The target is human protein FAM3C: QVFEIKMDASLGNLFARSALDTAARSTKPPRYKCGISKACPEKHFAFKMASGAANVVGPKICLEDNVLMSGVKNNVGRGINVALANGKTGEVLDTKYFDMWGGDVAPFIEFLKAIQDGTIVLMGTYDDGATKLNDEARRLIADLGSTSITNLGFRDNWVFCGGKGIKTKSPFEQHIKNNKDTNKYEGWPEVVEMEGCIPQKQD

The starting nanobody, numbered sequentially rather than by an antibody scheme: QWQLVESGGGLVQAGGSLRLSCTASGFTVSKHPMGWYRQTAGNEREWVAFILRSGDTIYADSVKGRFTISRDNAKNTVYLQMNSLKPEDTAVYYCAAKRRDSFKFSWGQGTPVTVSS

Predicted starting complex, target first:
């Protein structure tokens, strides 16, 4: 099974088993790339990412032992934080953040439209990713394989890995709603984390 | 200019306790989110705990229930009380202050903590 930017149902089955293995083995594992709990199969990229926690701990995005975005690197910001990587090689193409509370959605839409086919797209929220989002931005992110983006609300925590040109919904997405009855912090949900193995684009 | 000075690190046996201190100068700790990160060899720093301007606290899952962050505004100091220490808590611990409006941090020099089995 090989990763195409257009993920199919057979990848979903493999991913479901991998996600279960990760949860079952999340104790003192050997050190694997990005600190995930299991080595990825051949021709896969390891990743681990986390949303921000409240408005003080920034998101973290790691791909193949390369931390692309983090609070420590000072390259994260309020809103939606995005890392782009070549789907065939895993090479980092860009890292940017777009303030969706106080900023403008238009530059974010321009950025999304410019992503080339075959690109891995990793996204995580910090503080609020939703206030400035509009229907066009949500549709563009849904086209990258997101299921949850249509329901992303004020101060929800969300992490997502998708691809430009994907034909099916991505199995790599976690979303925790802001809800005063379930929030772990005053005004924000608990951080959401996700790890996994992204099949490399094959030719 | 902003300065953060950590102290209180050292060697402790598993199951033991240690209290770290971070004294700030050049700014008032109660006006900024303050926190602790830690770093092991070969890895990027990871967050441990934060105390918000309001006094509310947040913790990484790996330390929740064992570590407590607090502040003493009169001494302009933030503390990390570390209980039930495990060998995996061995790291250099860094104090961090979140700068307003930029989502960037100022860092202390770090204080090493070793937890022996």
């Amino acid at each position: 099974q090989v990763f195409e930017i257009k993920m199919d149902a057979s990848l979903g089955n493999l991913f479901a088993r991998s996600a279960l293995d990760t949860a079952a083995r999340s104790t003192k594992p050997p050190r694997y790339k990005c600190g995930i709990s299991k080595a990825c199969p051949e021709k896969h990229f390891a990743f681990k990412m986390a949303s921000g926690a409240a408005n003080v701990v920034g998101p973290k995005i790691c791909l193949e032992d390369n931390v692309l975005m983090s609070g420590v690197k000072n390259n994260v910001g309020r809103g939606i934080n995005v890392a782009l990587a070549n789907g065939k090689t895993g090479e980092v193409l860009d890292t940017k953040y777009f303030d969706m509370w106080g900023g403008d959605v238009a530059p974010f839409i321009e950025f999304l439209k410019a992503i080339q086919d075959g690109t891995i797209v990793l996204m995580g929220t910090y503080d609020d990713g939703a206030t400035k989002l509009n229907d066009e931005a949500r549709r563009l992110i849904a086209d990258l394989g997101s299921t949850s983006i249509t329901n992303l609300g004020f101060r929800d925590n969300w992490v997502f890995c998708g691809g430009k040109g994907i034909k099916t919904k991505s199995p790599f997405e976690q979303h925790i709603k802001n809800n005063k009855d379930t929030n772990k912090y005053e005004g924000w949900p608990e951080v959401v984390e996700m790890e996994g193995c992204i099949p490399q684009k094959q030719d | 200019q902003w300065q953060l000075v950590e102290s209180g690190g050292g060697l402790v046996q598993a199951g033991g306790s240690l209290r770290l201190s971070c004294t700030a100068s050049g700014f008032t700790v109660s006006k900024h989110p303050m926190g602790w990160y830690r770093q092991t060899a070969g890895n990027e720093r990871e967050w441990v705990a934060f105390i918000l301007r309001s006094g509310d606290t947040i913790y990484a899952d790996s330390v929740k229930g064992r570590f407590t962050i607090s502040r003493d505004n009169a001494k302009n100091t933030v503390y990390l009380q570390m209980n039930s220490l495990k060998p995996e808590d061995t790291a250099v611990y860094y104090c961090a202050a979140k700068r307003r409006d930029s989502f960037k941090f100022s860092w202390g020099q770090g204080t090493p903590v070793t937890v022996s089995s």

All structures and binding changes here are computed predictions, not lab measurements.

## Round 1: CDR2 and CDR3

For binding to the target, D56→H with K104→Q is predicted to be beneficial. Binder D56 sits near the like-charged target E186, whereas histidine packs against E186 and hydrogen-bonds to its backbone. Binder S54 gains a bond to E186 too. Q104 loses a backbone bond to target N74, so charge relief seems the likelier cause, though it isn't isolated. Both mutations enter the parent sequence.

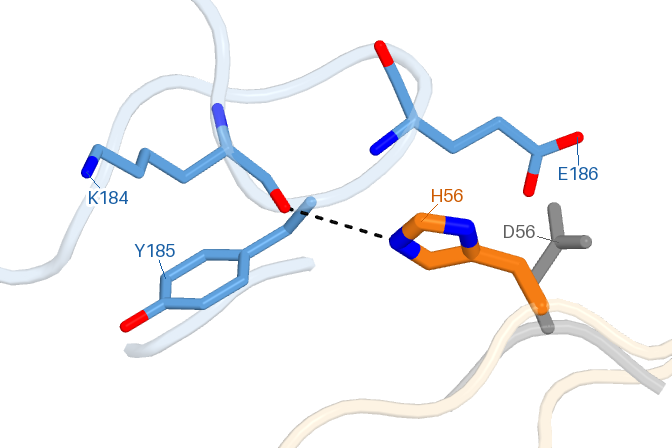
D56→H beside target Y185 and E186, with the old side chain gray, the new one orange and target residues blue. In every panel, a dashed line is a polar contact in that particular model; the text follows the consensus of the predictions, so the two can differ.

## Round 2: positions 56 and 103

Under H56→D and F103→Y, the interface is expected to weaken. In CDR3, the tyrosine keeps the ring's contacts with target R78 and Y126 and adds a hydrogen bond to D127. However, aspartate again faces target E186, and binder S54 loses its bond there. Neither mutation is kept.

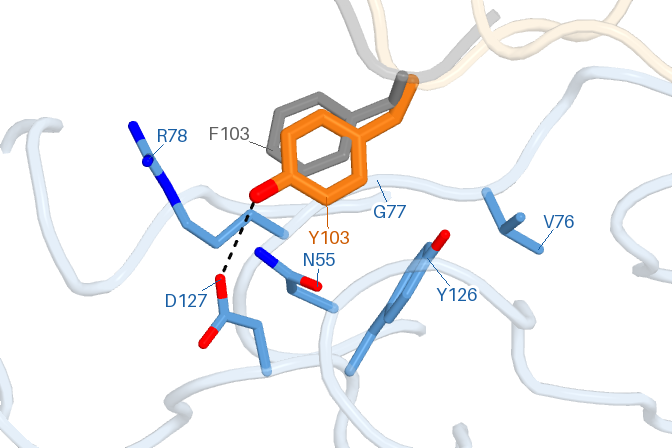
F103→Y among target R78, Y126 and D127.

## Round 3: three charged residues

With S54→R, H56→D and Q104→K, the nanobody is predicted to bind less readily. R54 forms a salt bridge with target E186, but D56 puts a negative charge beside the same residue, and K104 only grazes target N74. The parent sequence stands.

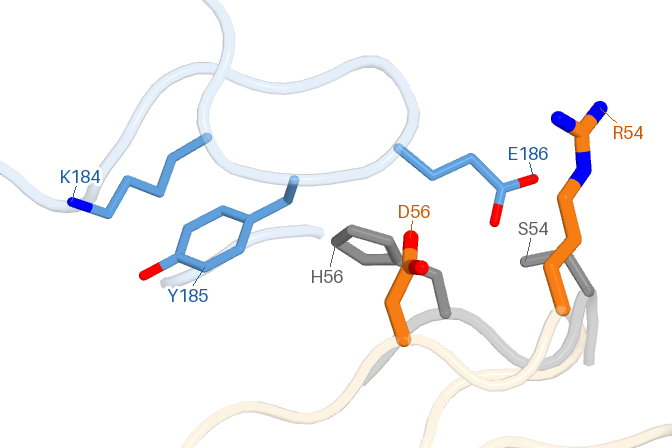
H56→D and S54→R near target K184, Y185 and E186.

## Round 4: positions 50 and 104

F50→L with Q104→S is probably far looser than the parent sequence, going by the prediction. F50 in CDR2 lies against target V56 and V57, and Q104 against target N74. The variant has no reliable pose, so its contacts can't explain the loss. Both mutations are dropped.

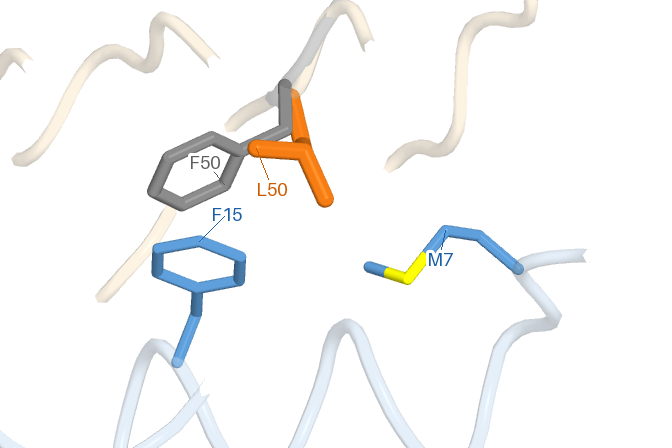
F50→L near target M7 and F15, with the old binder overlaid on the new pose.

## Round 5: a hydroxyl at 103

After F103→Y alone, the modelled binder holds on about as tightly as the parent sequence, which stays. The bond to target D127 appears, while binder H56 loses its backbone bond to target E186. Since tyrosine alone is neutral, H56→D looks responsible for the loss in round 2.

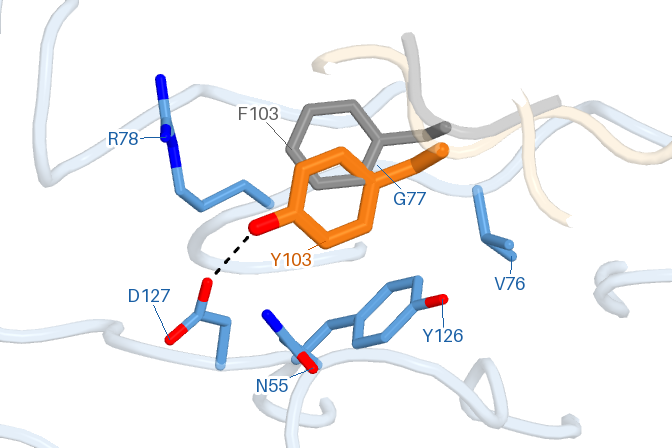
F103→Y with target N55, R78, Y126 and D127.

## Round 6: positions 50 and 58

F50→Y with I58→V is predicted to be very harmful and is discarded. One adds a hydroxyl to the ring covering target V56 and V57, and the other shortens the side chain touching target Y185. Either could disturb nonpolar packing, but the pose is too uncertain to say.

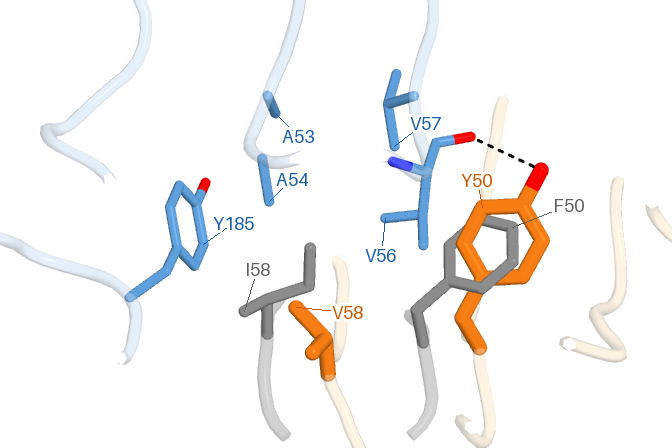
F50→Y and I58→V with target V56, V57 and Y185.

## Round 7: two charges in CDR2

Under S54→R and H56→D, the computed interface becomes weaker, and the parent sequence is retained. As in round 3, arginine replaces serine's hydrogen bond to target E186 with a salt bridge, which apparently doesn't make up for exchanging histidine's contacts for a repelling charge.

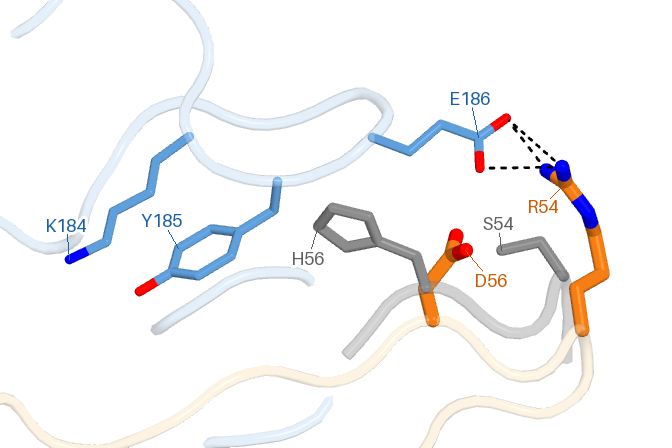
S54→R and H56→D beside target Y185 and E186.

## Round 8: positions 50 and 56

With F50→E and H56→I, the nanobody is expected to bind far less readily, so neither stays. No trustworthy pose emerges. Chemically, glutamate is a poor partner for target V56 and V57, and isoleucine's side chain cannot hydrogen-bond to target E186.

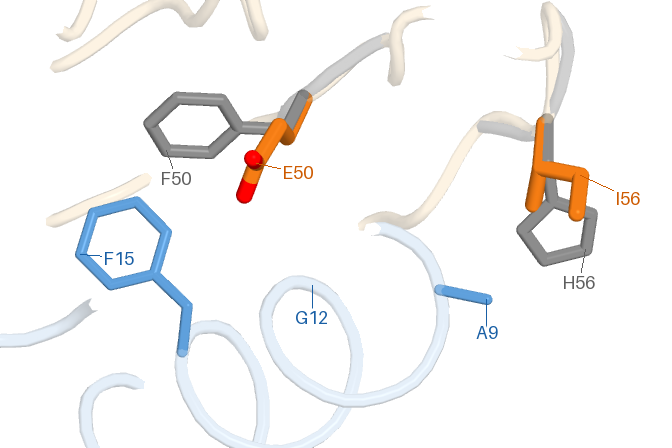
F50→E and H56→I with target A9, G12 and F15, the old binder overlaid on the new pose.

## Round 9: the CDR3 phenylalanines

F103→E with F105→W is predicted to be looser than the parent sequence and is set aside. E103 hydrogen-bonds to target Y126 but gives up the ring's packing on R78. W105 leans on target V56, which phenylalanine only brushed. Binder E44 also loses its contacts with target S70 and V72. Either mutation could be responsible.

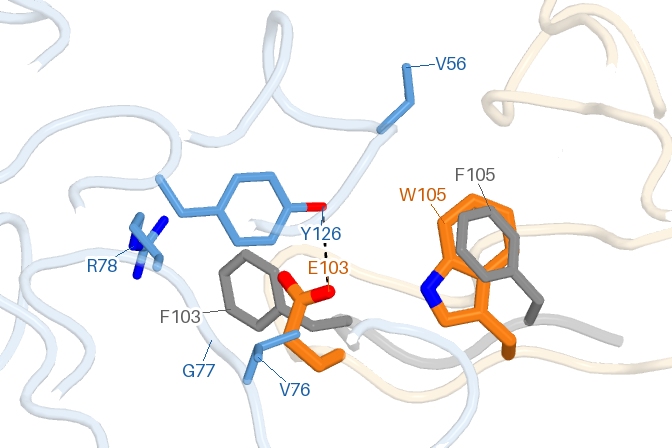
F103→E and F105→W with target V56, R78 and Y126.

## Round 10: positions 56, 103 and 105

After H56→D, F103→Y and F105→L, the binder is predicted to hold on far more tightly. Where F105 only skimmed target V56, L105 packs against target G71 and makes a backbone hydrogen bond to N74. Y103 again bonds to target D127.

Only the leucine separates this variant from round 2, so it makes the difference in this background, perhaps by letting the loop seat better. All three mutations carry forward, including D56 beside target E186.

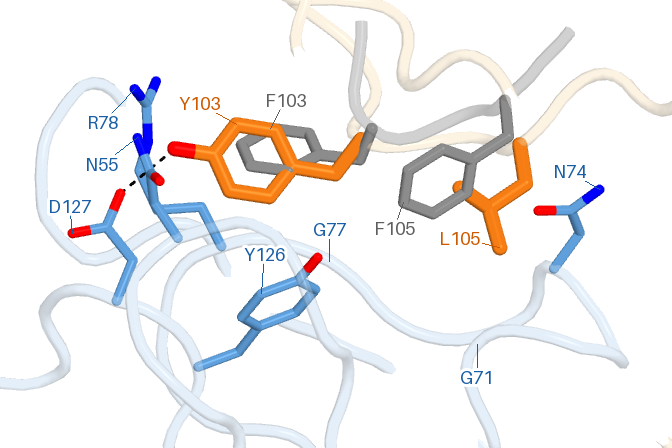
F103→Y and F105→L with target G71, N74, Y126 and D127.

## Round 11: methionine at 52

L52→M is slightly beneficial for predicted binding and joins the parent sequence. Both side chains rest on target V56 from CDR2. Flexible, unbranched methionine may fit a little better, though the contacts show no clear reason.

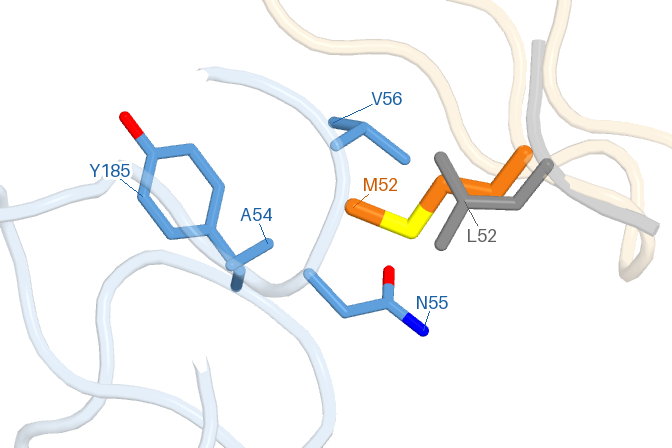
L52→M near target A54, N55, V56 and Y185.

## Round 12: positions 98 and 104

Under K98→Q and Q104→K, the modelled interface becomes stronger. Q98 keeps lysine's bond to the backbone of target N55 and trades packing on N55 and V56 for a hydrogen bond to Y126. An amide, able to both donate and accept, plausibly suits this spot. K104 engages target N74 just as glutamine did. Both are kept, with their contributions unresolved.

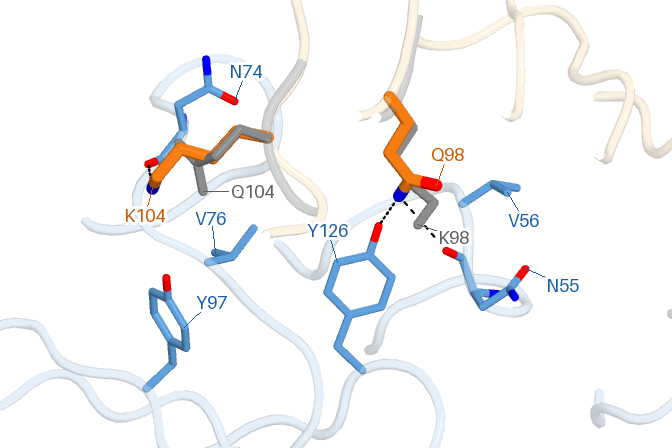
K98→Q and Q104→K with target N55, N74 and Y126.

## Round 13: the CDR1 proline

With P33→L, the nanobody is predicted to bind far less readily, so proline stays. Leucine still touches target V56, but binder M52 loses that residue and binder I58 loses target Y185. The bulkier side chain may be pushing CDR2 away.

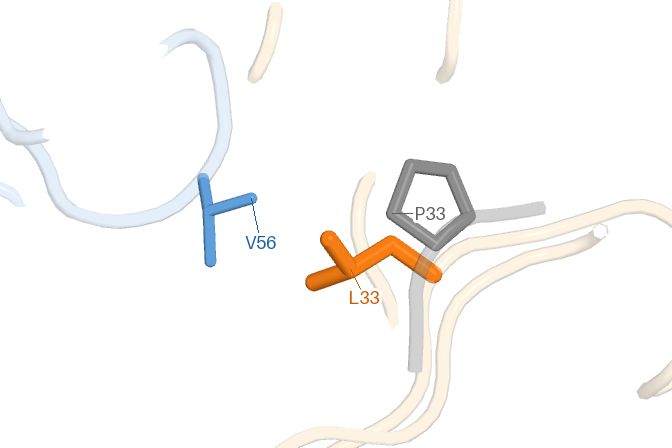
P33→L beside target V56.

## Round 14: valine and histidine in CDR2

F50→V with D56→H is probably indistinguishable from the parent sequence in predicted binding, and isn't adopted. Valine reaches target V56 but not V57. H56 packs on target E186, while binder D61 loses its salt bridge to target K184. Gains and losses may cancel, but a ring at 50 is evidently dispensable in this combination.

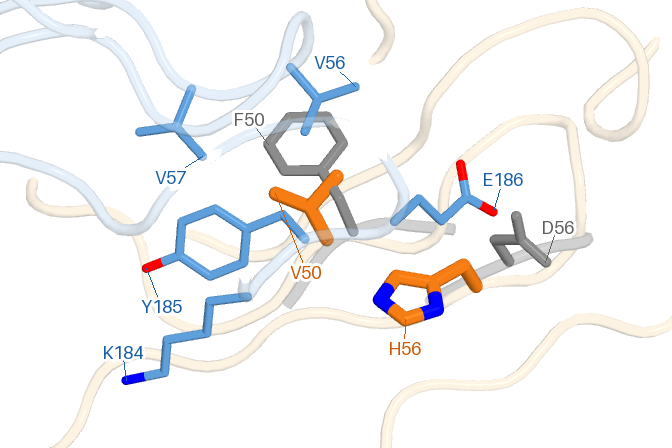
F50→V and D56→H with target V56, V57 and E186.

## Round 15: position 105 alone

After L105→F, the binder is expected to hold on more loosely, and leucine is retained. This agrees with round 10. Phenylalanine keeps both the packing on target G71 and the backbone bond to N74, so the contacts don't explain the preference.

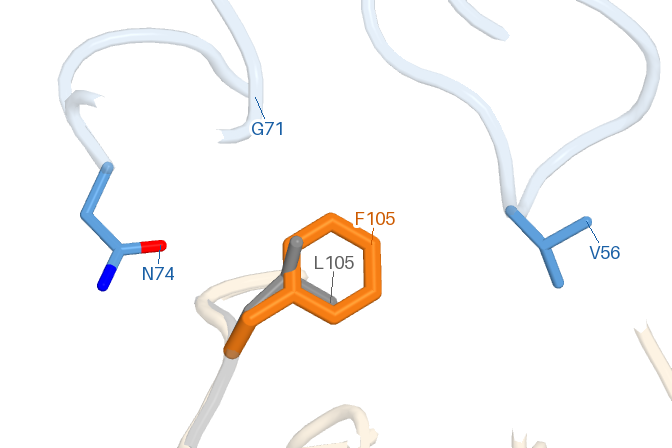
L105→F with target V56, G71 and N74.

## Round 16: three leucines

Together, M52→L, Q98→L and R100→L are harmful to predicted binding, and none is kept. L98 touches target V56 but forfeits the hydrogen bonds to N55 and Y126, a plausible cost. L52 undoes round 11's slight gain, and L100 merely brushes target N55, where arginine had no steady contact.

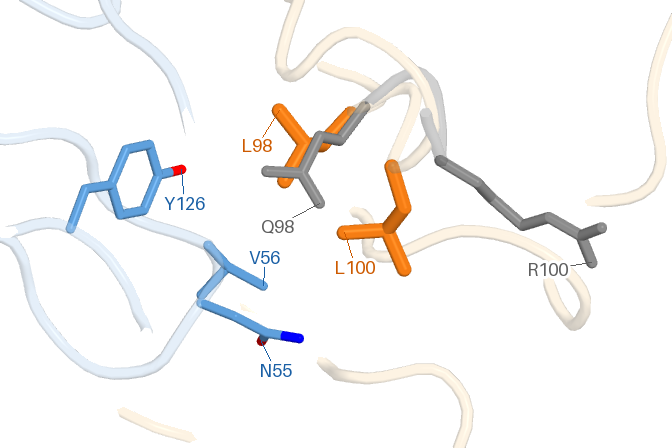
Q98→L and R100→L with target N55, V56 and Y126.

## Round 17: isoleucine at 103

Under Y103→I, the computed interface becomes far weaker, so tyrosine remains. Isoleucine still meets target Y126 but loses N55, R78 and the bond to D127. Binder Y37 and E44 lose contacts too, while binder L11 picks up target I5 and M7, suggesting a wider rearrangement.

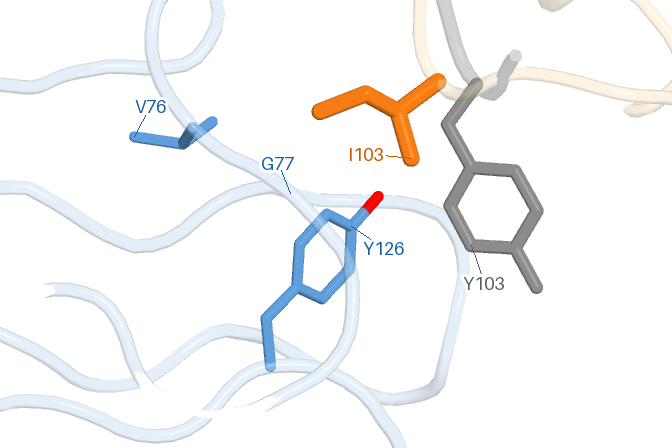
Y103→I with target V76, G77 and Y126, the old binder overlaid on the new pose.

## Round 18: a methyl at 102

With S102→T, the nanobody is predicted to bind as before, and the parent sequence is unchanged. Both CDR3 residues only graze target V76, G77 and Y97, so the extra methyl presumably has little to pack against.

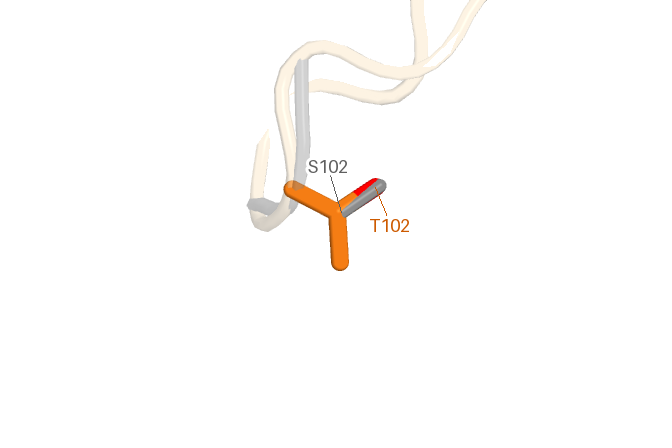
S102→T, with no target residue near enough to draw.

## Round 19: positions 56 and 58

D56→S with I58→F is modelled as roughly level with the parent sequence and isn't taken up. Serine replaces the repulsion at target E186 with a hydrogen bond. F58 keeps target Y185 but loses V56, and the salt bridge from binder D61 to target K184 disappears, possibly offsetting the gain.

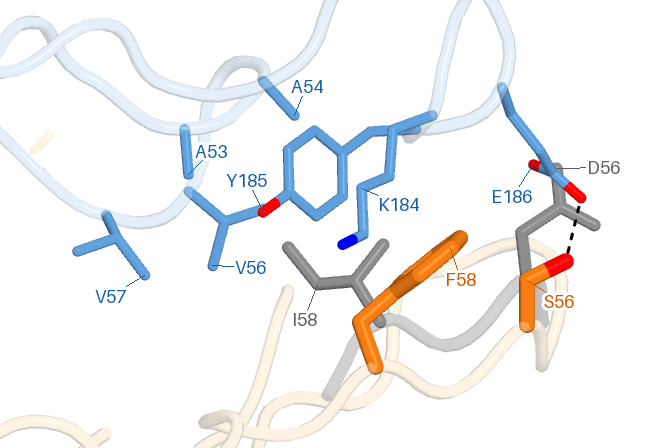
I58→F and D56→S with target V56, K184, Y185 and E186.

## What the predictions favor

The best design comes from round 12 and differs from the start by L52→M, K98→Q, F103→Y and F105→L. It is predicted to bind far better, with a confidently modelled interface.

Final sequence: QWQLVESGGGLVQAGGSLRLSCTASGFTVSKHPMGWYRQTAGNEREWVAFIMRSGDTIYADSVKGRFTISRDNAKNTVYLQMNSLKPEDTAVYYCAAQRRDSYKLSWGQGTPVTVSS

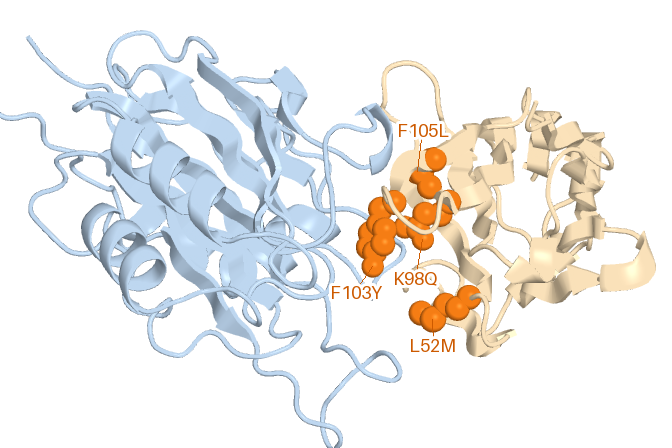
The final complex, with the target pale blue, the binder pale orange and side chains that differ from the start as orange spheres.

The predictions favor nonpolar cover for target V56 and V57, supplied by binder P33, W47, F50, M52 and I58. In the framework, Y37, R45 and W107 pack around target V72, while binder E44 and D61 pair with target K60 and K184 respectively.

In CDR3, the best-supported preference is leucine over phenylalanine at 105, beside target G71 and N74. Binder position 103 does best with an aromatic ring against target R78 and Y126. Binder Q98, introduced together with K104, supplies hydrogen bonds to target N55 and Y126.

The predictions disfavor leucine at binder position 33 and isoleucine at 103. Leucine, tyrosine and glutamate at 50 each accompany large losses, though always with a second mutation, and valine is tolerated in one pairing. Aspartate at 56 appears costly beside target E186 in the earlier background, but later pairs that remove it bring no net gain, so judge that repulsion alongside the neighboring contacts.